# Designing a nanobody against a DUF3551 domain-containing protein

The target is a DUF3551 domain-containing protein from Betaproteobacteria, possibly just one domain of it.

Target sequence: MNSSIKNRQAFLSCFYTFIRFFKRMGFVWFVWILSFNISFANSSNCYAIKNTDAKNFCLAISQQQASYCYSIRESDDKNMCLAQVKKQKSSCYSIKSSDQKNQCLALVP

The site is mostly helical. It combines nonpolar target residues such as F57, I61, M80 and L107 with polar ones such as D77, Q100 and Q103, while I49, K50 and P109 lie in loops.

The binder is a 113-residue nanobody with binding loops CDR1, CDR2 and CDR3.

Starting sequence: QVQLQESGGGLVQPGGSLRLSCAASGTIFALFWMGWYRQAPGKERELVASIFLGENTYYAESVEGRFTISRDNVKNTLYLQMNSLKPEDTAMYYCRDRLYKSWGQGTQVTVSS

Here is the predicted structure of the unmutated complex.
């Protein structure tokens, strides 16, 4: 009776530790998978865009990565992209078109 | 690819109102950066109003306080409410998607007594 109880307690303790370890690993993996899927889904529509500058703008915004802005060829669009992603009006002042510069300054927080 | 269809133009008396609509088809995120432009005869096309992420708006000084840009995300439609119209507002009005650099075909607005 005492050895049966001890074996049961040891088994349950090991089993709870194993389940807790699996739950932590599963949760981390599940969160990692969800984060990957969410990020992939947000940017996947950008890859359907044929215009390269528009695609890079879409990717920069969806992924919040300024690196995509630097691939934009049109200078005024590049600076609009950088201002939006970095949340800094400083890039707006490099825009040559006065209408687009004013738009940038009004739209960038 | 995004396709844009403007409507709601017409003939109106000074002081009147019109609401322009721009129906967008294509990907929903294509409406992140939208604008209304106008072109009067013999003049260059000019920005009238724009909206970014459905929230941040910009208006040209000549229309501020009279025009309102808005968006219905459910209908994928961009609007321009034009109040207190003046003869100087007479132009072909275009909507544009900045991401796809697409233009609609335009809708004529004529303000005349």
């Amino acid at each position: 009776m005492n050895s049966s109880i001890k074996n049961r307690q040891a088994f349950l303790s090991c089993f709870y530790t194993f389940i807790r370890f699996f739950k932590r690993m599963g949760f981390v993996w599940f969160v990692w998978i969800l984060s990957f899927n969410i990020s992939f889904a947000n940017s996947s529509n950008c890859y359907a865009i044929k215009n390269t500058d528009a695609k890079n703008f879409c990717l920069a915004i969806s992924q919040q990565q300024a690196s995509y802005c630097y691939s934009i060829r049109e200078s005024d669009d590049k600076n609009m992209c950088l201002a939006q992603v970095k949340k800094q009006k400083s890039s707006c002042y490099s825009i040559k078109s006065s209408d687009q510069k004013n738009q940038c300054l009004a739209l960038v927080p | 690819q995004v396709q844009l269809q403007e409507s709601g133009g017409g003939l109106v008396q000074p002081g009147g109102s019109l609401r322009l609509s721009c129906a967008a088809s294509g990907t929903i995120f294509a409406l992140f950066w939208m604008g209304w432009y106008r072109q009067a005869p013999g003049k260059e096309r000019e920005l009238v109003a724009s909206i970014f992420l459905g929230e941040n708006t910009y208006y040209a000084e000549s229309v501020e306080g009279r025009f309102t840009i808005s968006r219905d995300n459910v209908k994928n439609t961009l609007y321009l409410q034009m109040n207190s119209l003046k003869p100087e507002d007479t132009a072909m009005y275009y909507c544009r998607d900045r991401l796809y650099k697409s233009w609609g075909q335009g809708t004529q607005v004529t303000v005349s007594s």

Numbering is sequential along each chain and follows no antibody scheme. All structures and binding effects here are predicted by computation, not measured. Each variant is compared with the working design, the best so far, which is initially the starting sequence.

## Y58S

Problem: What happens when the binder's Y58, in CDR2, shrinks to serine?

Solution: Computed binding goes down. Neither the starting design nor this variant settles into a reliable pose, so no contact can account for the loss.

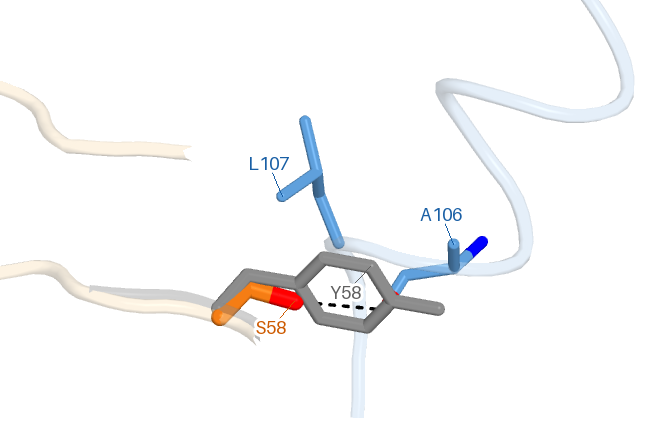
Y58S near target A106 and L107, with the old binder laid onto the new pose, the old side chain gray, the new one orange and target residues blue. Each close-up shows one of several predicted models, with close polar atoms joined by dashes; only those that persist from model to model count as bonds in the text.

## Y58E

Problem: How does an acidic glutamate fare at the same position?

Solution: It underperforms in silico, with the pose still uncertain. Both replacements remove an aromatic ring, which suggests that the ring is useful.

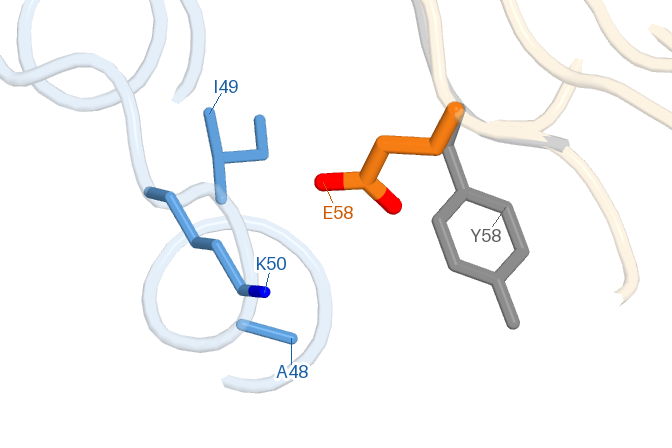
Y58E near target A48, I49 and K50, with the old binder superimposed on the new pose.

## F52D

Problem: What follows from replacing the binder's F52, in CDR2, with aspartate?

Solution: Predicted binding is reduced. A large nonpolar ring gives way to a small charged group, but without a trustworthy pose the cause remains open.

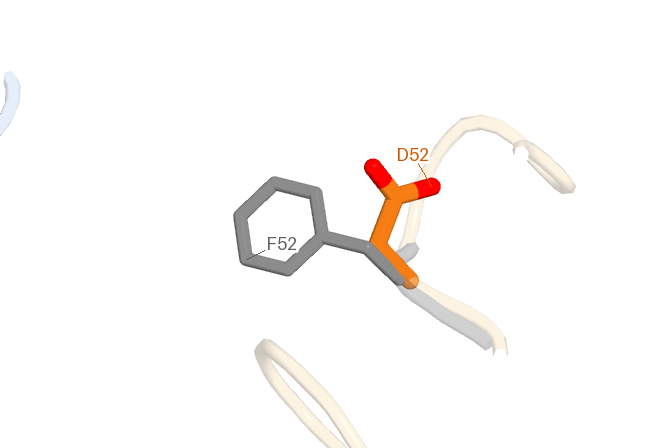
F52D with the old binder overlaid on the new pose and no target residue close enough to draw.

## N56V

Problem: Does valine suit CDR2 in place of the binder's N56?

Solution: The change is predicted to be deleterious. Valine lacks asparagine's hydrogen-bonding amide, though the unresolved pose offers no evidence that this is why.

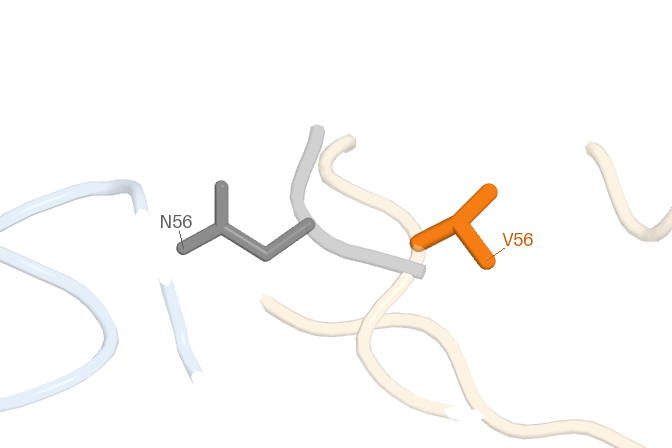
N56V with the old binder laid onto the new pose and no target residue within drawing range.

## F29W

Problem: What is the effect of enlarging the binder's F29, in CDR1, to tryptophan?

Solution: Predicted binding is essentially unchanged. The larger ring finds no consistent partner on the target, and the working design keeps F29.

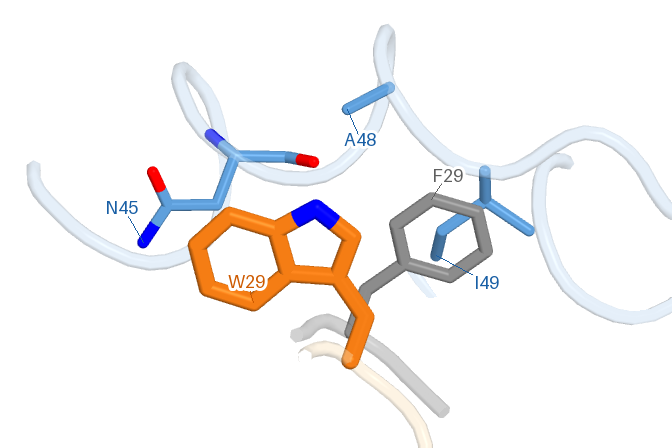
F29W near target N45, A48 and I49, with the old binder overlaid on the new pose.

## K101I

Problem: How does the binder respond when K101, in CDR3, becomes isoleucine?

Solution: Computed binding goes down. A positive charge is removed, but neither version is placed reliably enough to show what it does.

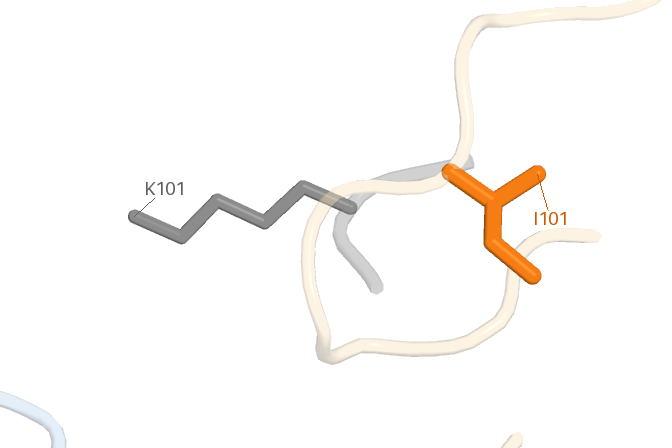
K101I with the old binder superimposed on the new pose and no target residue near enough to show.

## I28D

Problem: What does aspartate do in place of the binder's I28, in CDR1?

Solution: It is predicted to be about neutral. Where the starting pose is uncertain, the new D28 rests against target K50, though no salt bridge appears despite their opposite charges. The change is not kept.

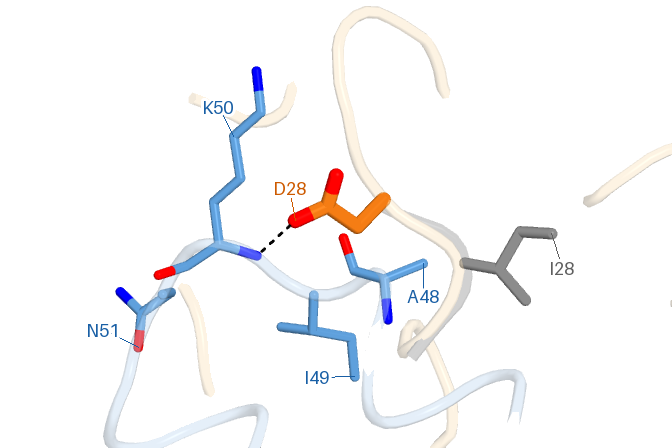
I28D near target A48, I49, K50 and N51, with the old binder laid onto the new pose.

## T57L

Problem: What comes of exchanging the binder's T57, in CDR2, for leucine?

Solution: The variant underperforms in silico. The side chain becomes larger and more hydrophobic, but the pose stays ambiguous and offers no explanation.

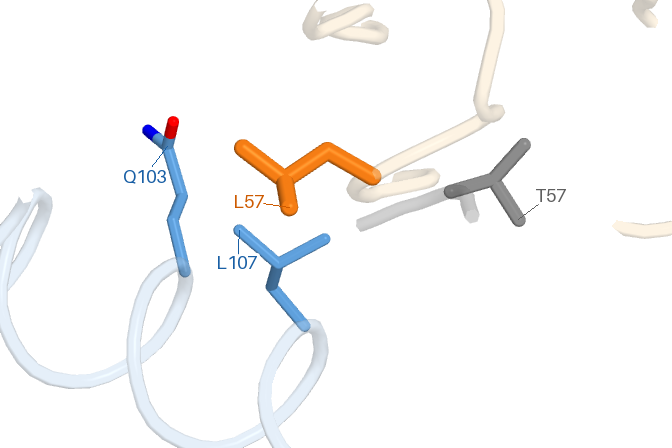
T57L with target Q103 and L107.

## L99S

Problem: How does a small, polar serine compare with the binder's L99, in CDR3?

Solution: Predicted binding is reduced. Losing nonpolar surface is a plausible cause, although there is no dependable pose to confirm it.

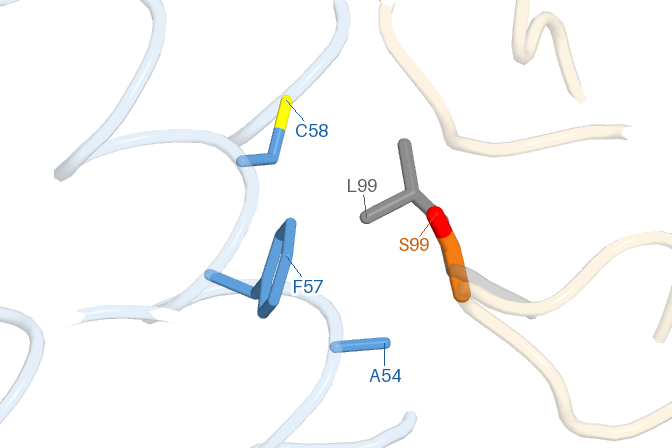
L99S with target A54, F57 and C58.

## R98F

Problem: What happens when the binder's R98, in CDR3, becomes phenylalanine?

Solution: Computed binding goes up sharply. The binder now has a defined pose, with F98 lying against target Q103. Arginine is flexible and costly to remove from water, whereas a phenyl ring buries readily and can lie flat against a glutamine. Either losing the charge or gaining the ring may help the interface settle. R98F enters the working design.

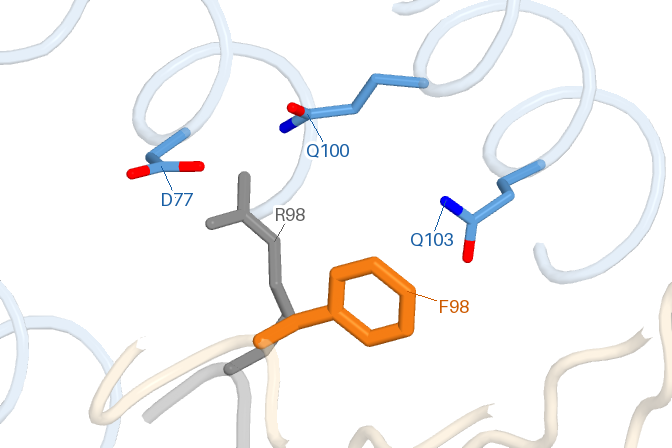
R98F with target D77, Q100 and Q103.

## F32I

Problem: Can isoleucine stand in for the binder's F32, in CDR1?

Solution: The change is predicted to be deleterious. Both side chains touch target C58 and I61, and binder L53 even gains contact with target I61. The contacts therefore do not explain the loss, though a broad ring may cover this nonpolar patch better than a short, branched chain.

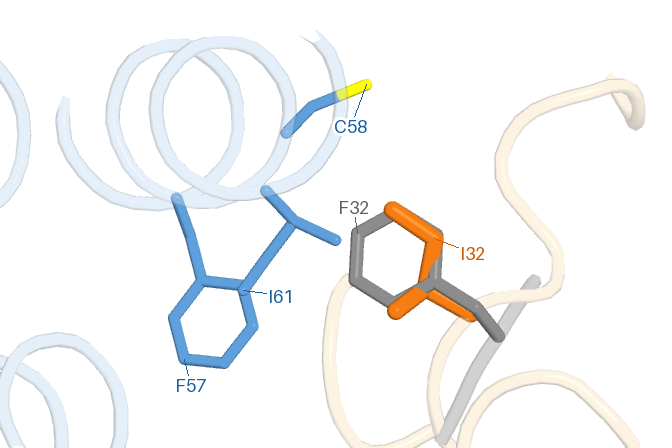
F32I with target F57, C58 and I61.

## Y58W

Problem: How does the larger ring of tryptophan fare in place of the binder's Y58, in CDR2?

Solution: It underperforms in silico. Tyrosine spans target N102, Q103, A106 and L107, while tryptophan keeps the others but loses N102. Since serine and glutamate also lower computed binding, the position seems to favor tyrosine's particular shape.

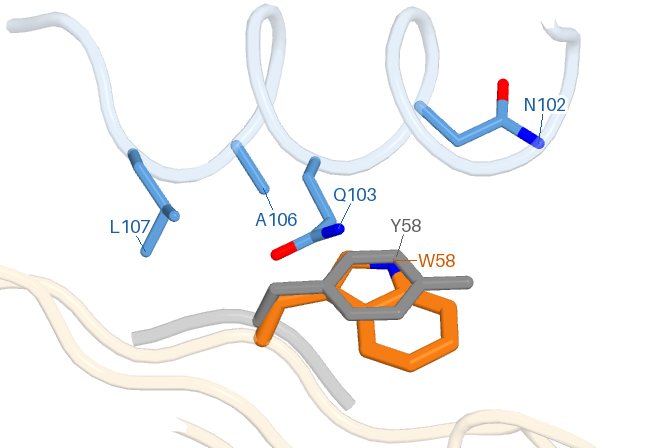
Y58W with target N102, Q103, A106 and L107.

## N56K

Problem: What does a long, positive lysine do in place of the binder's N56, in CDR2?

Solution: Predicted binding is about unchanged. Asparagine touches target L107 and hydrogen-bonds to its backbone, and lysine keeps the contact without the bond. Binder W33 and Y58 also lose target L107, while binder L53 gains target I61, which may compensate. The hydrogen bond thus appears dispensable, and given valine's earlier result, a polar or unbranched side chain may matter more. N56 stays.

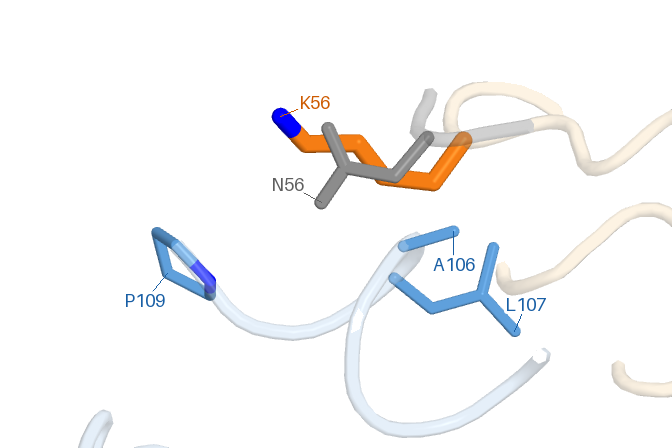
N56K with target A106, L107 and P109.

## L99F

Problem: What follows when the binder's L99, in CDR3, grows to phenylalanine?

Solution: Computed binding goes down steeply. Leucine sits against target A54 and F57. Phenylalanine also reaches target C58, but the pose shifts. Binder F32 and L53 meet target F40, and binder Y37 hydrogen-bonds to target D99. Meanwhile binder W33 and Y58 lose target L107, and binder F52 loses target I61. The ring is probably too bulky for this spot, and the new contacts do not seem to repay the lost hydrophobic ones.

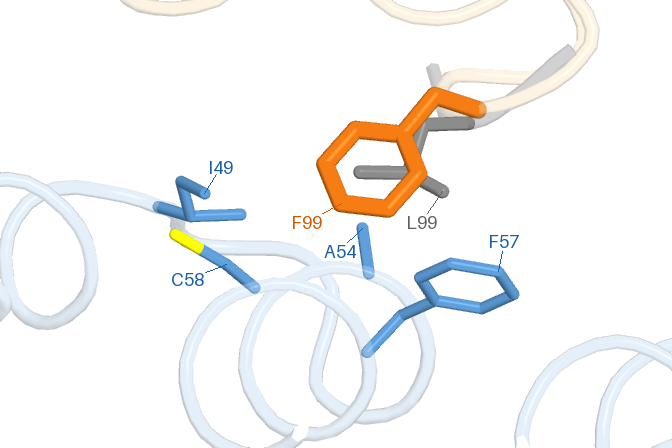
L99F with target I49, A54, F57 and C58.

## Y100L

Problem: How does leucine compare with the binder's Y100, in CDR3?

Solution: Predicted binding is improved. Tyrosine leans on target I49, whereas leucine only grazes target I49 and A54, and binder F52 loses contact with target M80. These contacts do not explain the gain, though a smaller side chain may let CDR3 sit more comfortably. Y100L joins R98F in the working design.

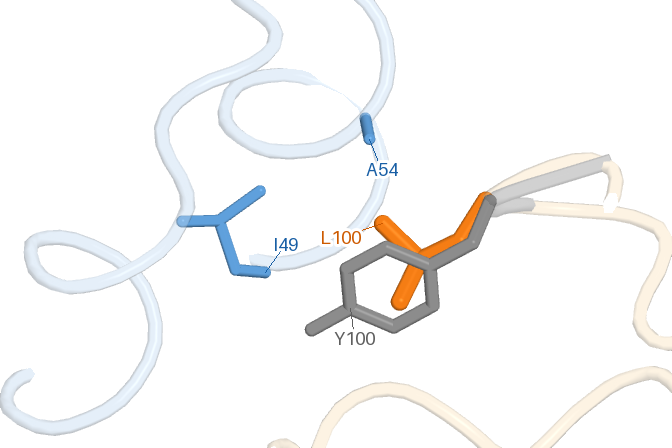
Y100L with target I49 and A54.

## I28D with R98F and Y100L

Problem: What does aspartate at the binder's CDR1 position 28 do in the current working design?

Solution: This time it is predicted to be deleterious. Binder I28 has no lasting target contact. Aspartate touches target A48, but neighboring binder F29 loses target N45 and I49. The change probably disturbs CDR1, a cost that may have been hidden when the design had no settled interface to lose.

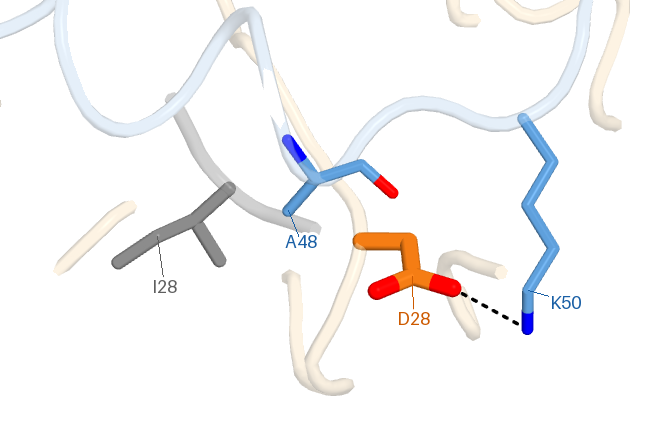
I28D near target A48 and K50, with the old binder overlaid on the new pose.

## F98W

Problem: What is the effect of enlarging the binder's F98, in CDR3, to tryptophan?

Solution: Predicted binding is reduced. Tryptophan keeps the contact with target Q103 and adds target Q100, and binder S50 comes to rest against target Q103. However, binder F32 loses target F57. The extra bulk may trade a well-fitted aromatic contact for less useful ones on polar surface.

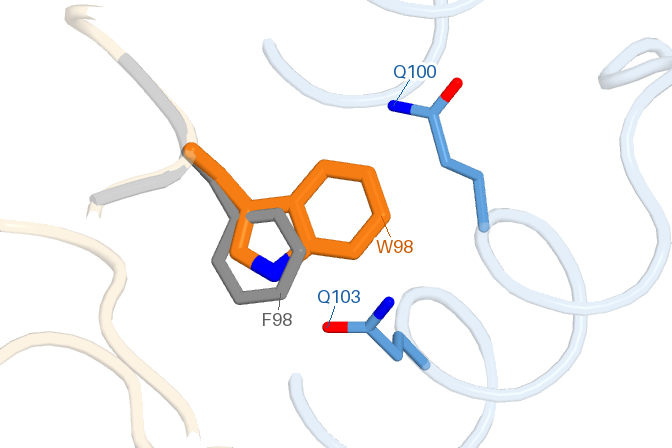
F98W with target Q100 and Q103.

## L99D

Problem: How does a negatively charged aspartate fare in place of the binder's L99, in CDR3?

Solution: It underperforms in silico by a wide margin. Leucine's contact with target F57 survives, but that with target A54 does not, and binder F32 also loses target F57. A carboxylate on nonpolar surface probably gives up water without finding a partner. Together with serine and phenylalanine, this points to a need for both hydrophobicity and moderate size.

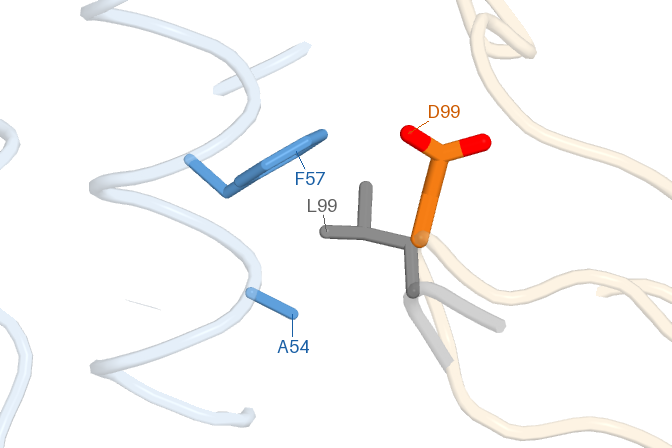
L99D with target A54 and F57.

## The final design

The best design overall carries R98F and Y100L. It far outperforms the starting design in silico, and its interface is predicted with confidence.

Final sequence: QVQLQESGGGLVQPGGSLRLSCAASGTIFALFWMGWYRQAPGKERELVASIFLGENTYYAESVEGRFTISRDNVKNTLYLQMNSLKPEDTAMYYCRDFLLKSWGQGTQVTVSS

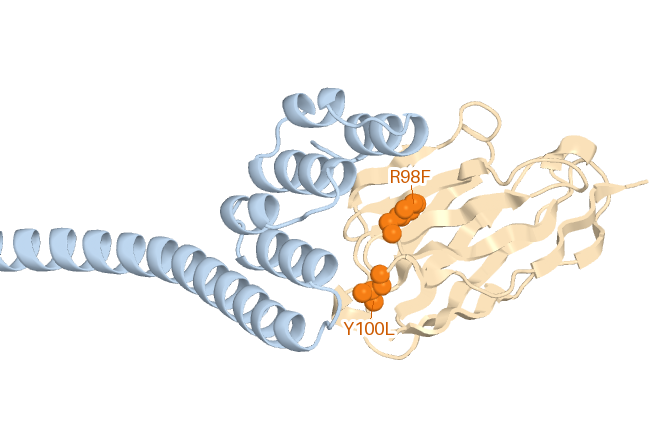
The final complex, with the target pale blue, the binder pale orange and the changed side chains, F98 and L100, as orange spheres.

## What the target wants from a binder

The predictions favor a largely hydrophobic, aromatic binding face. Binder F32 covers target F57, C58 and I61, while binder F52 meets target F57, I61, Q84 and L107. Binder W33, though never varied, looks central: it touches target F57, M80, Q100 and L107 and hydrogen-bonds to target Q103. Binder Y58 lies across target N102, Q103, A106 and L107.

In CDR3, size appears to matter as much as chemistry. The predictions favor phenylalanine at binder position 98 against target Q103, leucine at 99 against target A54 and F57, and leucine over tyrosine at 100.

Polar contacts complete the modelled interface. Binder K101 forms a salt bridge with target D77, which may explain why isoleucine is disfavored there. Binder S50 hydrogen-bonds to target Q103, and binder N56 to the backbone of target L107, although lysine is tolerated at 56. In CDR1, binder F29 holds target N45 and I49.

The predictions argue against aspartate at binder positions 28, 52 and 99, arginine at 98, and smaller replacements for the rings at 32 and 58. They also disfavor larger side chains at 58, 98 and 99, even when these reach more of the target.